# Editing a helical minibinder against a GyrI-like protein

A tryptophan in a loop of the target, a bacterial GyrI-like domain-containing protein, meets successive turns of the first helix of a 66-residue minibinder. That helix lies across a site built from strands, helices and loops. All structures and binding effects described here are inferred by computation, and none has been observed.

Target sequence: MDAAAQGHRIEELPAWTGAGLMIDCPGFDGSGIAAVWEKFSPYIYGGTEHVGIFGISLPLPENAPGFRYWAVMKLRPGQAAPAGLDTVNFPASRFAVWHFHDHPSQLPVHFQDIYNNRLKGAGLASALPWMSMEHYGPDWHDEAAGRFRLDLWIAIS

Starting binder sequence: SIFAIIAFIGQYAYIMQFINDWENNKDNLDPDDEDTKKYKKMYKKLKKDKKKFPDEFIKIFEKLFK

Modelled complex:
């Protein structure tokens, strides 16, 4: 079953702490995000314990045009952040979640379908402030199939 | 690199959320509010001015809006 045919699920997360690196992307210019992931990746592959890897997009302060981006690992309650990473706290939130497993060229089509059709069709609305998350499991780059495997989490009201 | 593709995912997701939010909610906004004017200006820029997107992202974006 491909990602385009799957519906969504609802997830509720209690408040949680992430450890990672942040960059502000004024004017929606995400050109610095790759360098953030390059700096973050040794923490992922260096064996640091975590309960998930996320890319998280948030509003800029004072709703300036653009977004704030975090590359983070979710920590267990009470877990210390690795030295060199910043901590960030996320409030308890409710999400609609769509699974994606396809060639990455299909991600824009998938996102367009979610925002233009699926949220409305399910009677859901994006939360304020806006928050979107990309959840990368251990098999997120399905190299043998030439596909990405990830969950797209949209905070909902 | 693979991280460049991850960067496009995050950037693209938030741009689509911004564009969609404006198009679905503009009639409920006070046109004289300074935040409304700021959002409208950015919306027009993102819909028209592809020069702010990396070339790879623009190719993906154009595929969607052909």
């Amino acid at each position: 079953m491909d990602a385009a045919a799957q519906g969504h699920r609802i997830e509720e997360l209690p408040a949680w702490t992430g450890a990672g690196l942040m960059i502000d992307c004024p004017g929606f210019d995400g050109s610095g995000i790759a360098a953030v992931w390059e700096k973050f990746s040794p923490y992922i592959y260096g064996g640091t314990e975590h309960v998930g890897i996320f890319g998280i997009s948030l509003p800029l302060p004072e709703n300036a045009p653009g977004f704030r981006y975090w590359a983070v690992m979710k920590l267990r309650p009470g877990q210390a952040a690795p030295a060199g990473l910043d901590t960030v706290n996320f409030p308890a939130s409710r999400f609609a979640v769509w699974h994606f497993h396809d060639h990455p060229s299909q991600l824009p089509v998938h996102f367009q379908d979610i925002y233009n059709n699926r949220l409305k069709g399910a009677g859901l609305a994006s939360a304020l402030p806006w928050m979107s998350m990309e959840h990368y499991g251990p098999d997120w780059h399905d190299e043998a199939a030439g596909r990405f495997r990830l969950d797209l989490w949209i905070a909902i009201s | 690199s693979i991280f460049a593709i991850i960067a496009f995912i995050g950037q693209y997701a938030y741009i689509m959320q911004f564009i969609n939010d404006w198009e679905n909610n503009k009639d409920n906004l006070d046109p004289d509010d300074e935040d409304t004017k700021k959002y409208k200006k950015m919306y027009k820029k993102l819909k028209k001015d592809k020069k702010k997107f990396p070339d790879e992202f623009i190719k993906i974006f154009e595929k969607l809006f052909k």

Each design is compared with the parent, the best binder so far. Edited residues belong to the binder, and the partners they touch belong to the target.

## Design 1: p.Ser1Ile + p.Ile2Met

Ser1 grazes Glu38, while Ile2 rests against Trp140, His141 and Phe148. Binding after these edits is predicted to be weaker. No reliable pose emerges, so the loss cannot be traced to either residue.

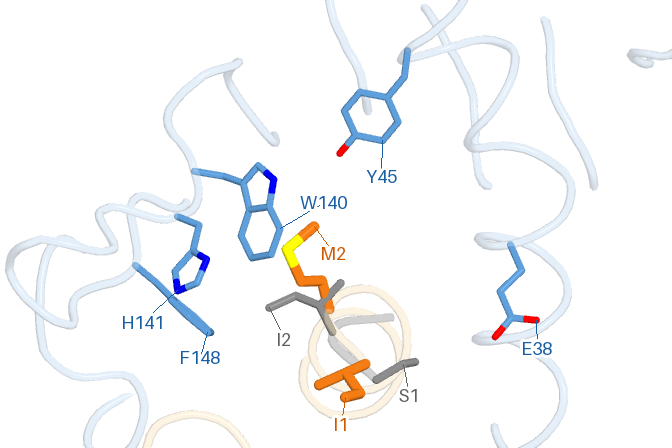
The site of p.Ser1Ile + p.Ile2Met, with old side chains in gray, new ones in orange and target residues, including Glu38, Trp140 and Phe148, in blue. In every panel, a dashed line is a polar contact in that particular model; the text goes by what most predictions agree on, which may be fewer bonds.

## Design 2: p.Gln11Arg + p.Tyr12Lys

Gln11 hydrogen-bonds to the backbone of Phe28 and Gly30, and Tyr12 lies against Pro108 and Phe111. Predicted binding of the target deteriorates sharply. The variant's placement is uncertain, but long cationic side chains may be poor substitutes for a backbone-binding amide and a ring on a nonpolar patch.

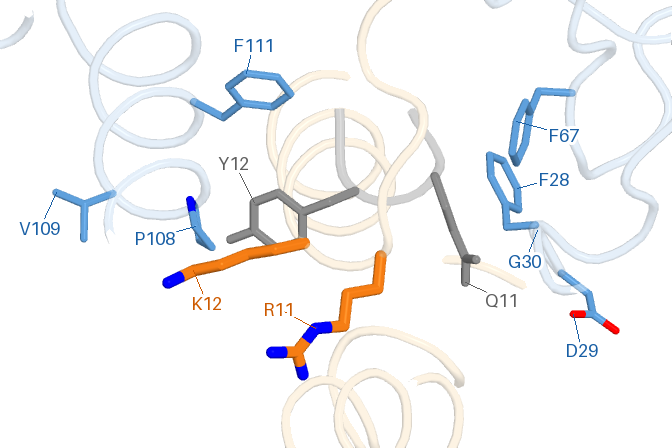
The p.Gln11Arg + p.Tyr12Lys variant laid onto the parent's pose, near target Phe28, Gly30, Pro108 and Phe111.

## Design 3: p.Ile9Val + p.Ala13Trp

Ile9 nestles among Leu107, Phe111, Glu134, Phe148 and Leu150, and Ala13 touches Phe111. With this pair, the binder ends up binding worse in the model. Without a dependable pose, lost packing from the shorter valine and crowding by the rigid indole are both plausible causes.

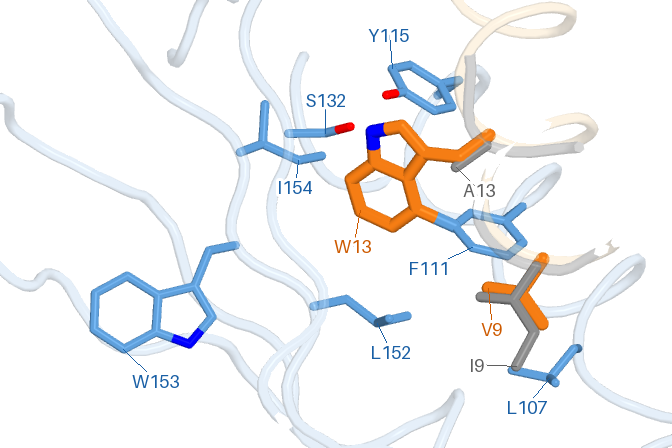
The edits p.Ile9Val + p.Ala13Trp beside target Leu107, Phe111 and Leu152.

## Design 4: p.Tyr14Phe + p.Tyr39Arg

Tyr14 sits against Phe28, Ser57, Leu58, Phe67 and Trp130, whereas Tyr39 only brushes Asn63. Binding is expected to stay level with the parent, which is retained. Phe14 keeps the same partners and adds Pro59, and Arg39 just reaches Trp130. The hydroxyl at position 14 appears dispensable.

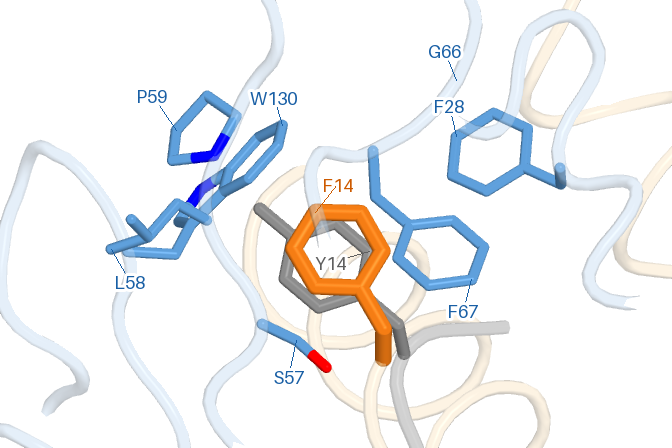
The edit p.Tyr14Phe among target Phe28, Pro59, Phe67 and Trp130.

## Design 5: p.Met16Phe + p.Met42Ala

Met16 contacts Gln112 and Tyr115, and Met42, on the second helix, contacts Phe28 and Pro65. For this variant, predicted binding deteriorates. The model offers no trustworthy arrangement. A ring may fit less readily than flexible methionine at position 16, or alanine may be too short at 42.

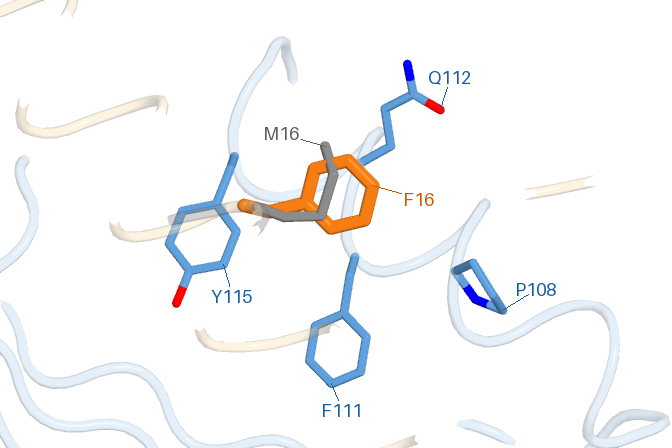
The edit p.Met16Phe next to target Gln112 and Tyr115.

## Design 6: p.Ile5Thr + p.Phe18Leu

Ile5 leans on Phe148, and Phe18 on Phe28 and Trp130. Binding after these edits is computed to be weaker, and the pose is unresolved. Both edits reduce the nonpolar surface offered to the target's aromatic rings, which may explain the loss.

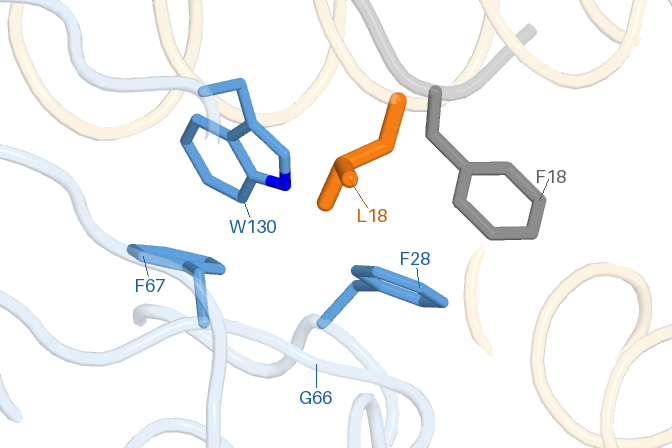
The edit p.Phe18Leu near target Phe28 and Trp130.

## Design 7: p.Ala13Lys

Ala13 touches only Phe111. Predicted binding of the target improves greatly, and this design becomes the parent.

Lys13 forms a salt bridge with Glu134 and a hydrogen bond to Ser57, while packing against Phe111, Ser132, Met133 and Leu152. Lysine seems to suit both characters of this pocket: its slender hydrocarbon stem passes nonpolar walls, and its charged tip meets a carboxylate. Binder Lys50 and Ile58 also gain contact with target Gln112 and Ser105, respectively. As the only edit, it can be credited with the gain.

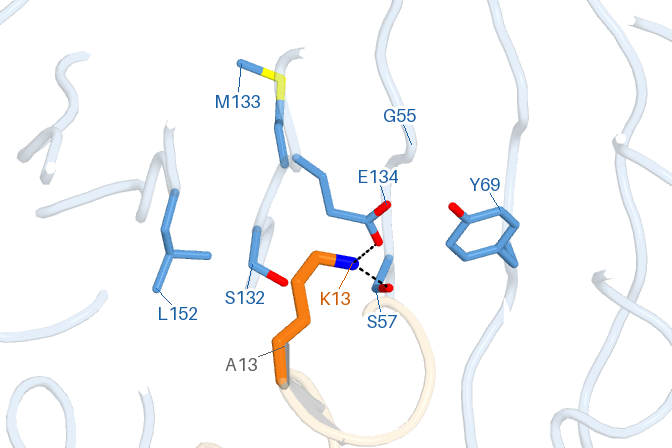
The edit p.Ala13Lys with target Ser57, Ser132, Glu134 and Leu152.

## Design 8: p.Phe3Tyr + p.Tyr12Phe

Phe3 lies along Ala34, Trp37, Glu38 and Ser41, and Tyr12 covers Pro108 and Phe111. The binder ends up binding better in the prediction, and both edits are carried forward.

Tyr3 keeps its packing and adds a hydrogen bond to Ser41, while Phe12 extends its contacts to Gln112. The backbone of binder Gly10 trades its bond to target Glu134 for one to Ser57. A hydroxyl placed beside a polar partner may help, although the two edits are not separated.

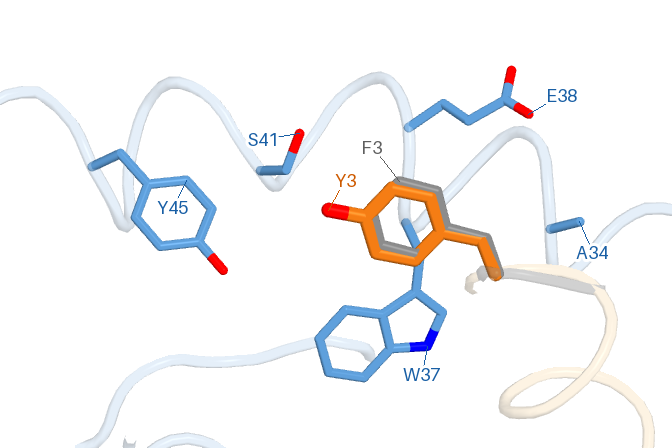
The edit p.Phe3Tyr alongside target Ala34, Trp37, Glu38 and Ser41.

## Design 9: p.Tyr3Phe + p.Tyr14Phe + p.Gln17His

Tyr3 bonds to Ser41, Tyr14 lies among Phe28, Phe67 and Trp130, and Gln17 bonds to Ser126 while touching Tyr115 and Trp130. Binding is expected to decrease relative to the parent.

Phe3 loses the Ser41 bond, and Phe14 packs as in design 4. His17 bonds to both Tyr115 and Ser126, but binder Asn20 loses its bond to the backbone of target Tyr115. Since p.Tyr14Phe appeared tolerated earlier, positions 3 and 17 are the likelier causes.

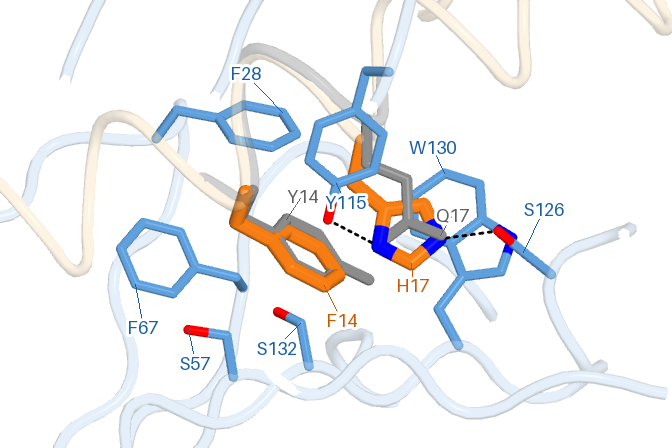
The edits p.Tyr14Phe + p.Gln17His near target Phe28, Tyr115, Ser126 and Trp130.

## Design 10: p.Ile2His + p.Lys45Leu

Ile2 rests on Trp140, and Lys45 skims Gly27. For this variant, binding probably deteriorates severely. His2 still meets Trp140, Leu45 has no stable partner, and binder Lys50 leaves target Gln112. These shifts hardly explain so large a loss, though position 2 may prefer a branched aliphatic side chain.

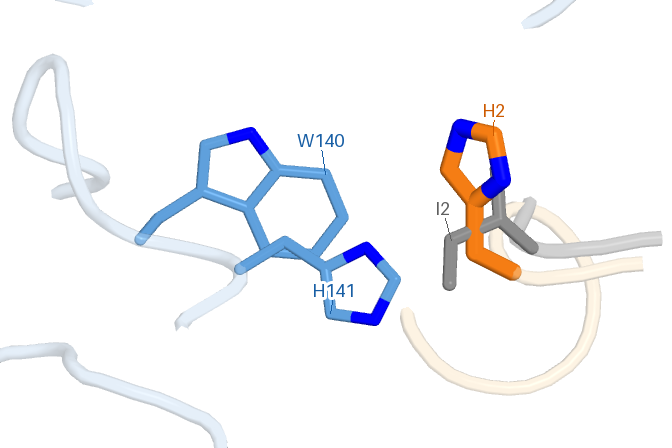
The edit p.Ile2His beside target Trp140 and His141.

## Design 11: p.Phe8Ile + p.Lys13Met + p.Tyr39Lys

Phe8 touches Pro108, Lys13 pairs with Glu134 and bonds to Ser57, and Tyr39 grazes Trp130. Binding after these edits is predicted to be much weaker.

Neither Ile8 nor Lys39 holds a lasting contact. Met13 still packs against Phe111, Ser132 and Leu152, but the salt bridge and the Ser57 bond are gone. Methionine has roughly lysine's reach without its charge, so the result suggests that filling the pocket is insufficient, although the other edits may contribute.

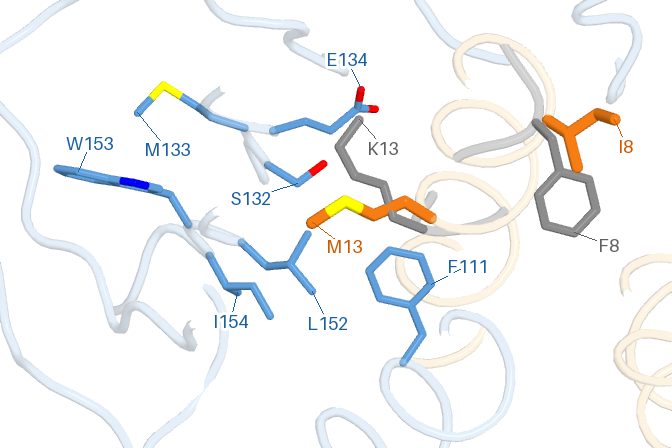
The edits p.Phe8Ile + p.Lys13Met, with target Phe111, Ser132, Glu134 and Leu152.

## Design 12: p.Lys50Glu + p.Ile58Thr

On the second helix, Lys50 hydrogen-bonds to Gln112 and Ile58 touches Ser105. Modelled binding of the target improves, and this design becomes the parent.

Glu50 and Thr58 barely reach those partners, so their contacts do not explain the gain. Elsewhere, binder Ile2 regains target His141, and binder Tyr39 bonds to the backbone of target Asn63. The benefit may be indirect, through how the helices settle.

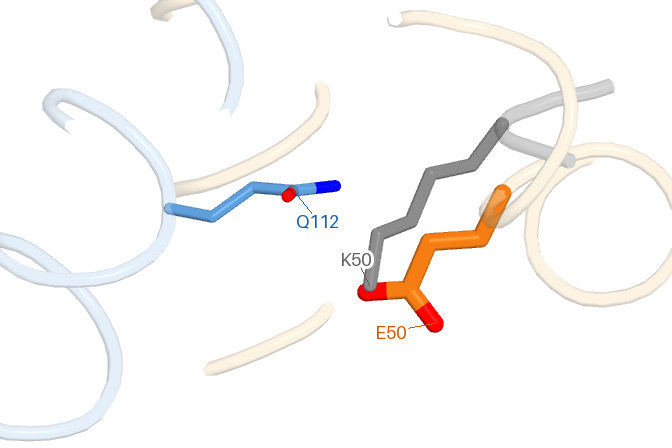
The edit p.Lys50Glu near target Gln112.

## Design 13: p.Phe12His + p.Gln17Asn + p.Met42Gln

Phe12 contacts Pro108, Phe111 and Gln112. Gln17 bonds to Ser126 beside Tyr115 and Trp130, and Met42 touches Gly27, Phe28 and Pro65. The binder ends up with better predicted binding, and all three edits pass into the parent.

His12 gives up Phe111 but hydrogen-bonds to Gln112. Asn17 preserves glutamine's contacts with a shorter side chain, and Gln42 keeps only Phe28. Binder Glu50 now bonds to target Asn116. Polar groups may suit this amide-lined edge of the site, but no single edit can claim the gain.

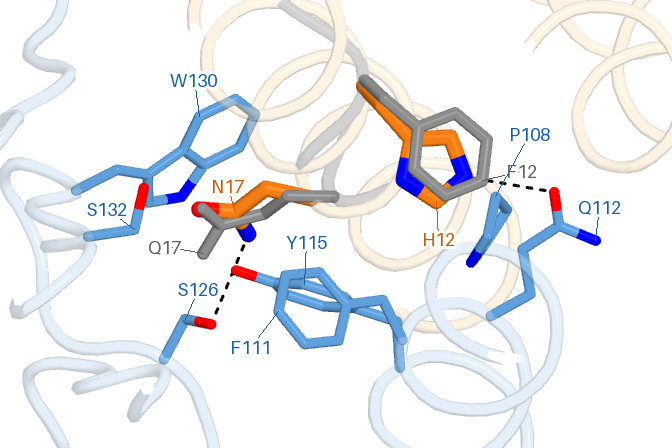
The edits p.Phe12His + p.Gln17Asn near target Pro108, Gln112, Tyr115 and Ser126.

## Design 14: p.Asp21Ala + p.Phe65Tyr

Asp21 lies against Trp130, and Phe65, in the binder's tail, against His141. Binding is expected to fall far below that of the parent. Ala21 leaves Trp130 and only brushes Ser126, while Tyr65 hydrogen-bonds to His141. Losing the tryptophan contact may be costly, or the added hydroxyl may reposition the tail unfavorably.

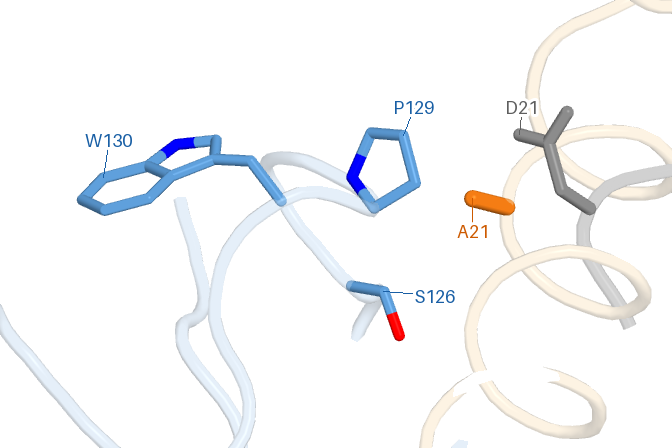
The edit p.Asp21Ala beside target Ser126, Pro129 and Trp130.

## Design 15: p.Tyr14Pro + p.Phe61Leu

Tyr14 contacts Phe28, Ser57, Leu58, Phe67 and Trp130, and Phe61 contacts Pro104 and Phe148. For this variant, binding probably persists unchanged, and the parent stands.

Pro14 retains all but Leu58, while Leu61 exchanges Phe148 for Ser105. Binder Ile9 regains target Phe111 and Leu150, perhaps in compensation. Proline usually disrupts a helix, so this tolerance deserves caution.

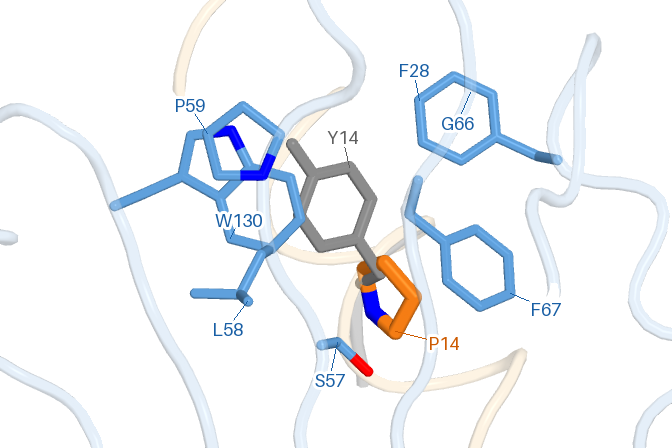
The edit p.Tyr14Pro among target Phe28, Ser57, Phe67 and Trp130.

## Design 16: p.Asn24Asp + p.Phe65Tyr

Asn24 scarcely reaches Lys120, and Phe65 rests on His141. Binding after these edits is computed to be far weaker.

Asp24 forms a salt bridge with Lys120, and Tyr65 again bonds to His141, while binder Asn20 shifts its bond from the backbone of target Tyr115 to Lys120. Added polar contacts evidently need not help. Because p.Phe65Tyr also appears in design 14, it is the common suspect, though it is never tested alone.

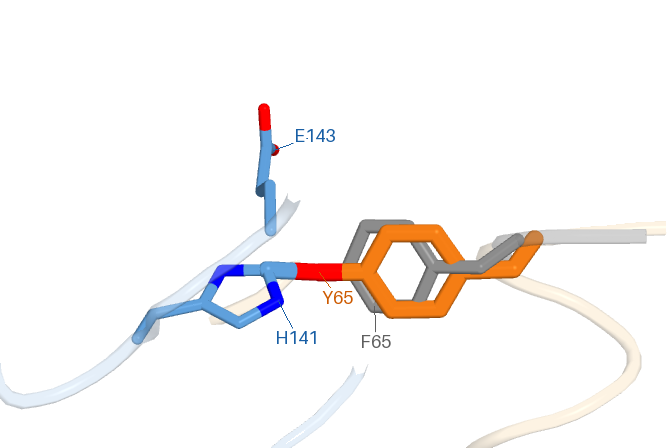
The edit p.Phe65Tyr near target His141 and Glu143.

## Design 17: p.Asn17Leu + p.Glu50Leu

Asn17 bonds to Ser126 while touching Tyr115 and Trp130, and Glu50 bonds to Asn116. Predicted binding of the target deteriorates markedly. Leu17 keeps the aromatic packing, and Leu50 merely grazes Gln112. Neither can hydrogen-bond through its side chain, which plausibly leaves the target's polar groups poorly matched.

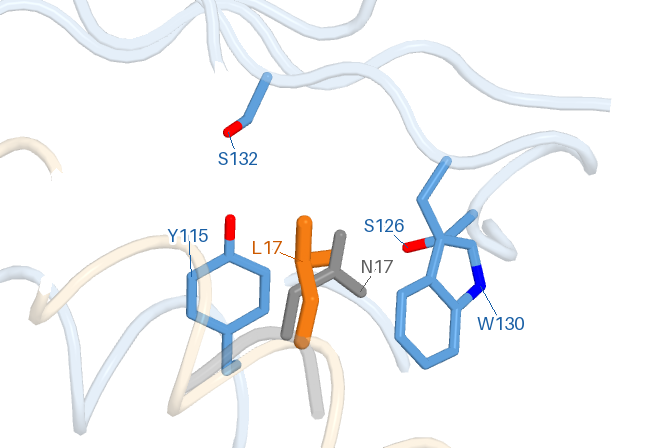
The edit p.Asn17Leu beside target Tyr115, Ser126 and Trp130.

## Design 18: p.Ile6Val + p.Asp21Glu

Ile6 fits against Trp37, Tyr136 and Trp140, and Asp21 against Trp130. With this pair, the binder ends up binding much worse in the model.

Val6 keeps the same partners, and Glu21 retains Trp130 while adding a bond to Ser126. The contacts give little explanation for so large a loss. Valine may fill the aromatic hollow less completely, or position 21 may need aspartate's exact length.

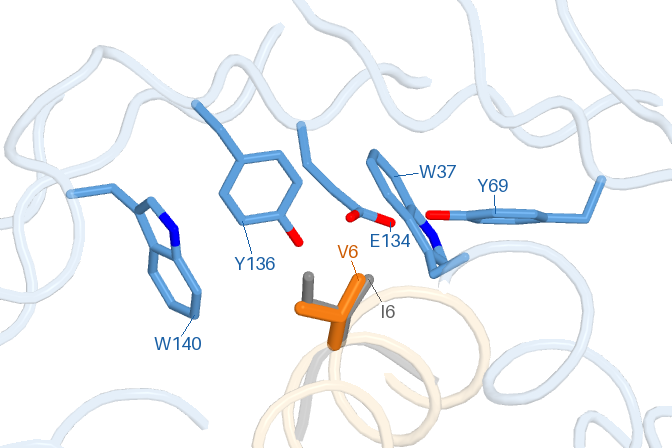
The edit p.Ile6Val with target Trp37, Tyr136 and Trp140.

## The resulting binder

The best binder is design 13, which carries p.Phe3Tyr + p.Tyr12His + p.Ala13Lys + p.Gln17Asn + p.Met42Gln + p.Lys50Glu + p.Ile58Thr. It is predicted to bind far better than the starting design, with a confidently modelled interface.

Final binder sequence: SIYAIIAFIGQHKYIMNFINDWENNKDNLDPDDEDTKKYKKQYKKLKKDEKKFPDEFTKIFEKLFK

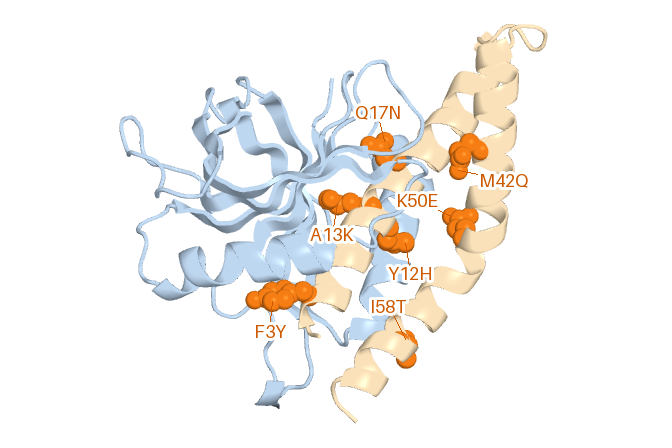
The whole final complex, with the target in pale blue, the binder in pale orange and side chains that differ from the start as orange spheres.

## What the target asks of a binder

The predictions most clearly favor lysine at binder position 13, long and flexible enough to reach target Glu134 and Ser57. Around it, they favor a nonpolar face on the first helix: isoleucines at 2, 5, 6 and 9 against the target region spanning Trp37, Leu107, Trp140 and Phe148, methionine at 16 against Tyr115, and phenylalanine at 18 against Phe28 and Trp130. Position 14 appears more permissive.

At the edges, the favored designs place polar side chains beside matching target groups: Tyr3 at Ser41, Gln11 at the Gly30 backbone, His12 at Gln112, Asn17 at Ser126 and Glu50 at Asn116. They also keep binder Asp21 against target Trp130, and binder Phe57 and Phe61 against target Pro104 and Phe148.

The predictions disfavor trimming the isoleucines, tryptophan or methionine at 13, positive charges at 11 and 12, leucines at 17 and 50, replacing Asp21, and tyrosine at 65. These cautions all come from combined edits, so each is less certain than the preference for Lys13.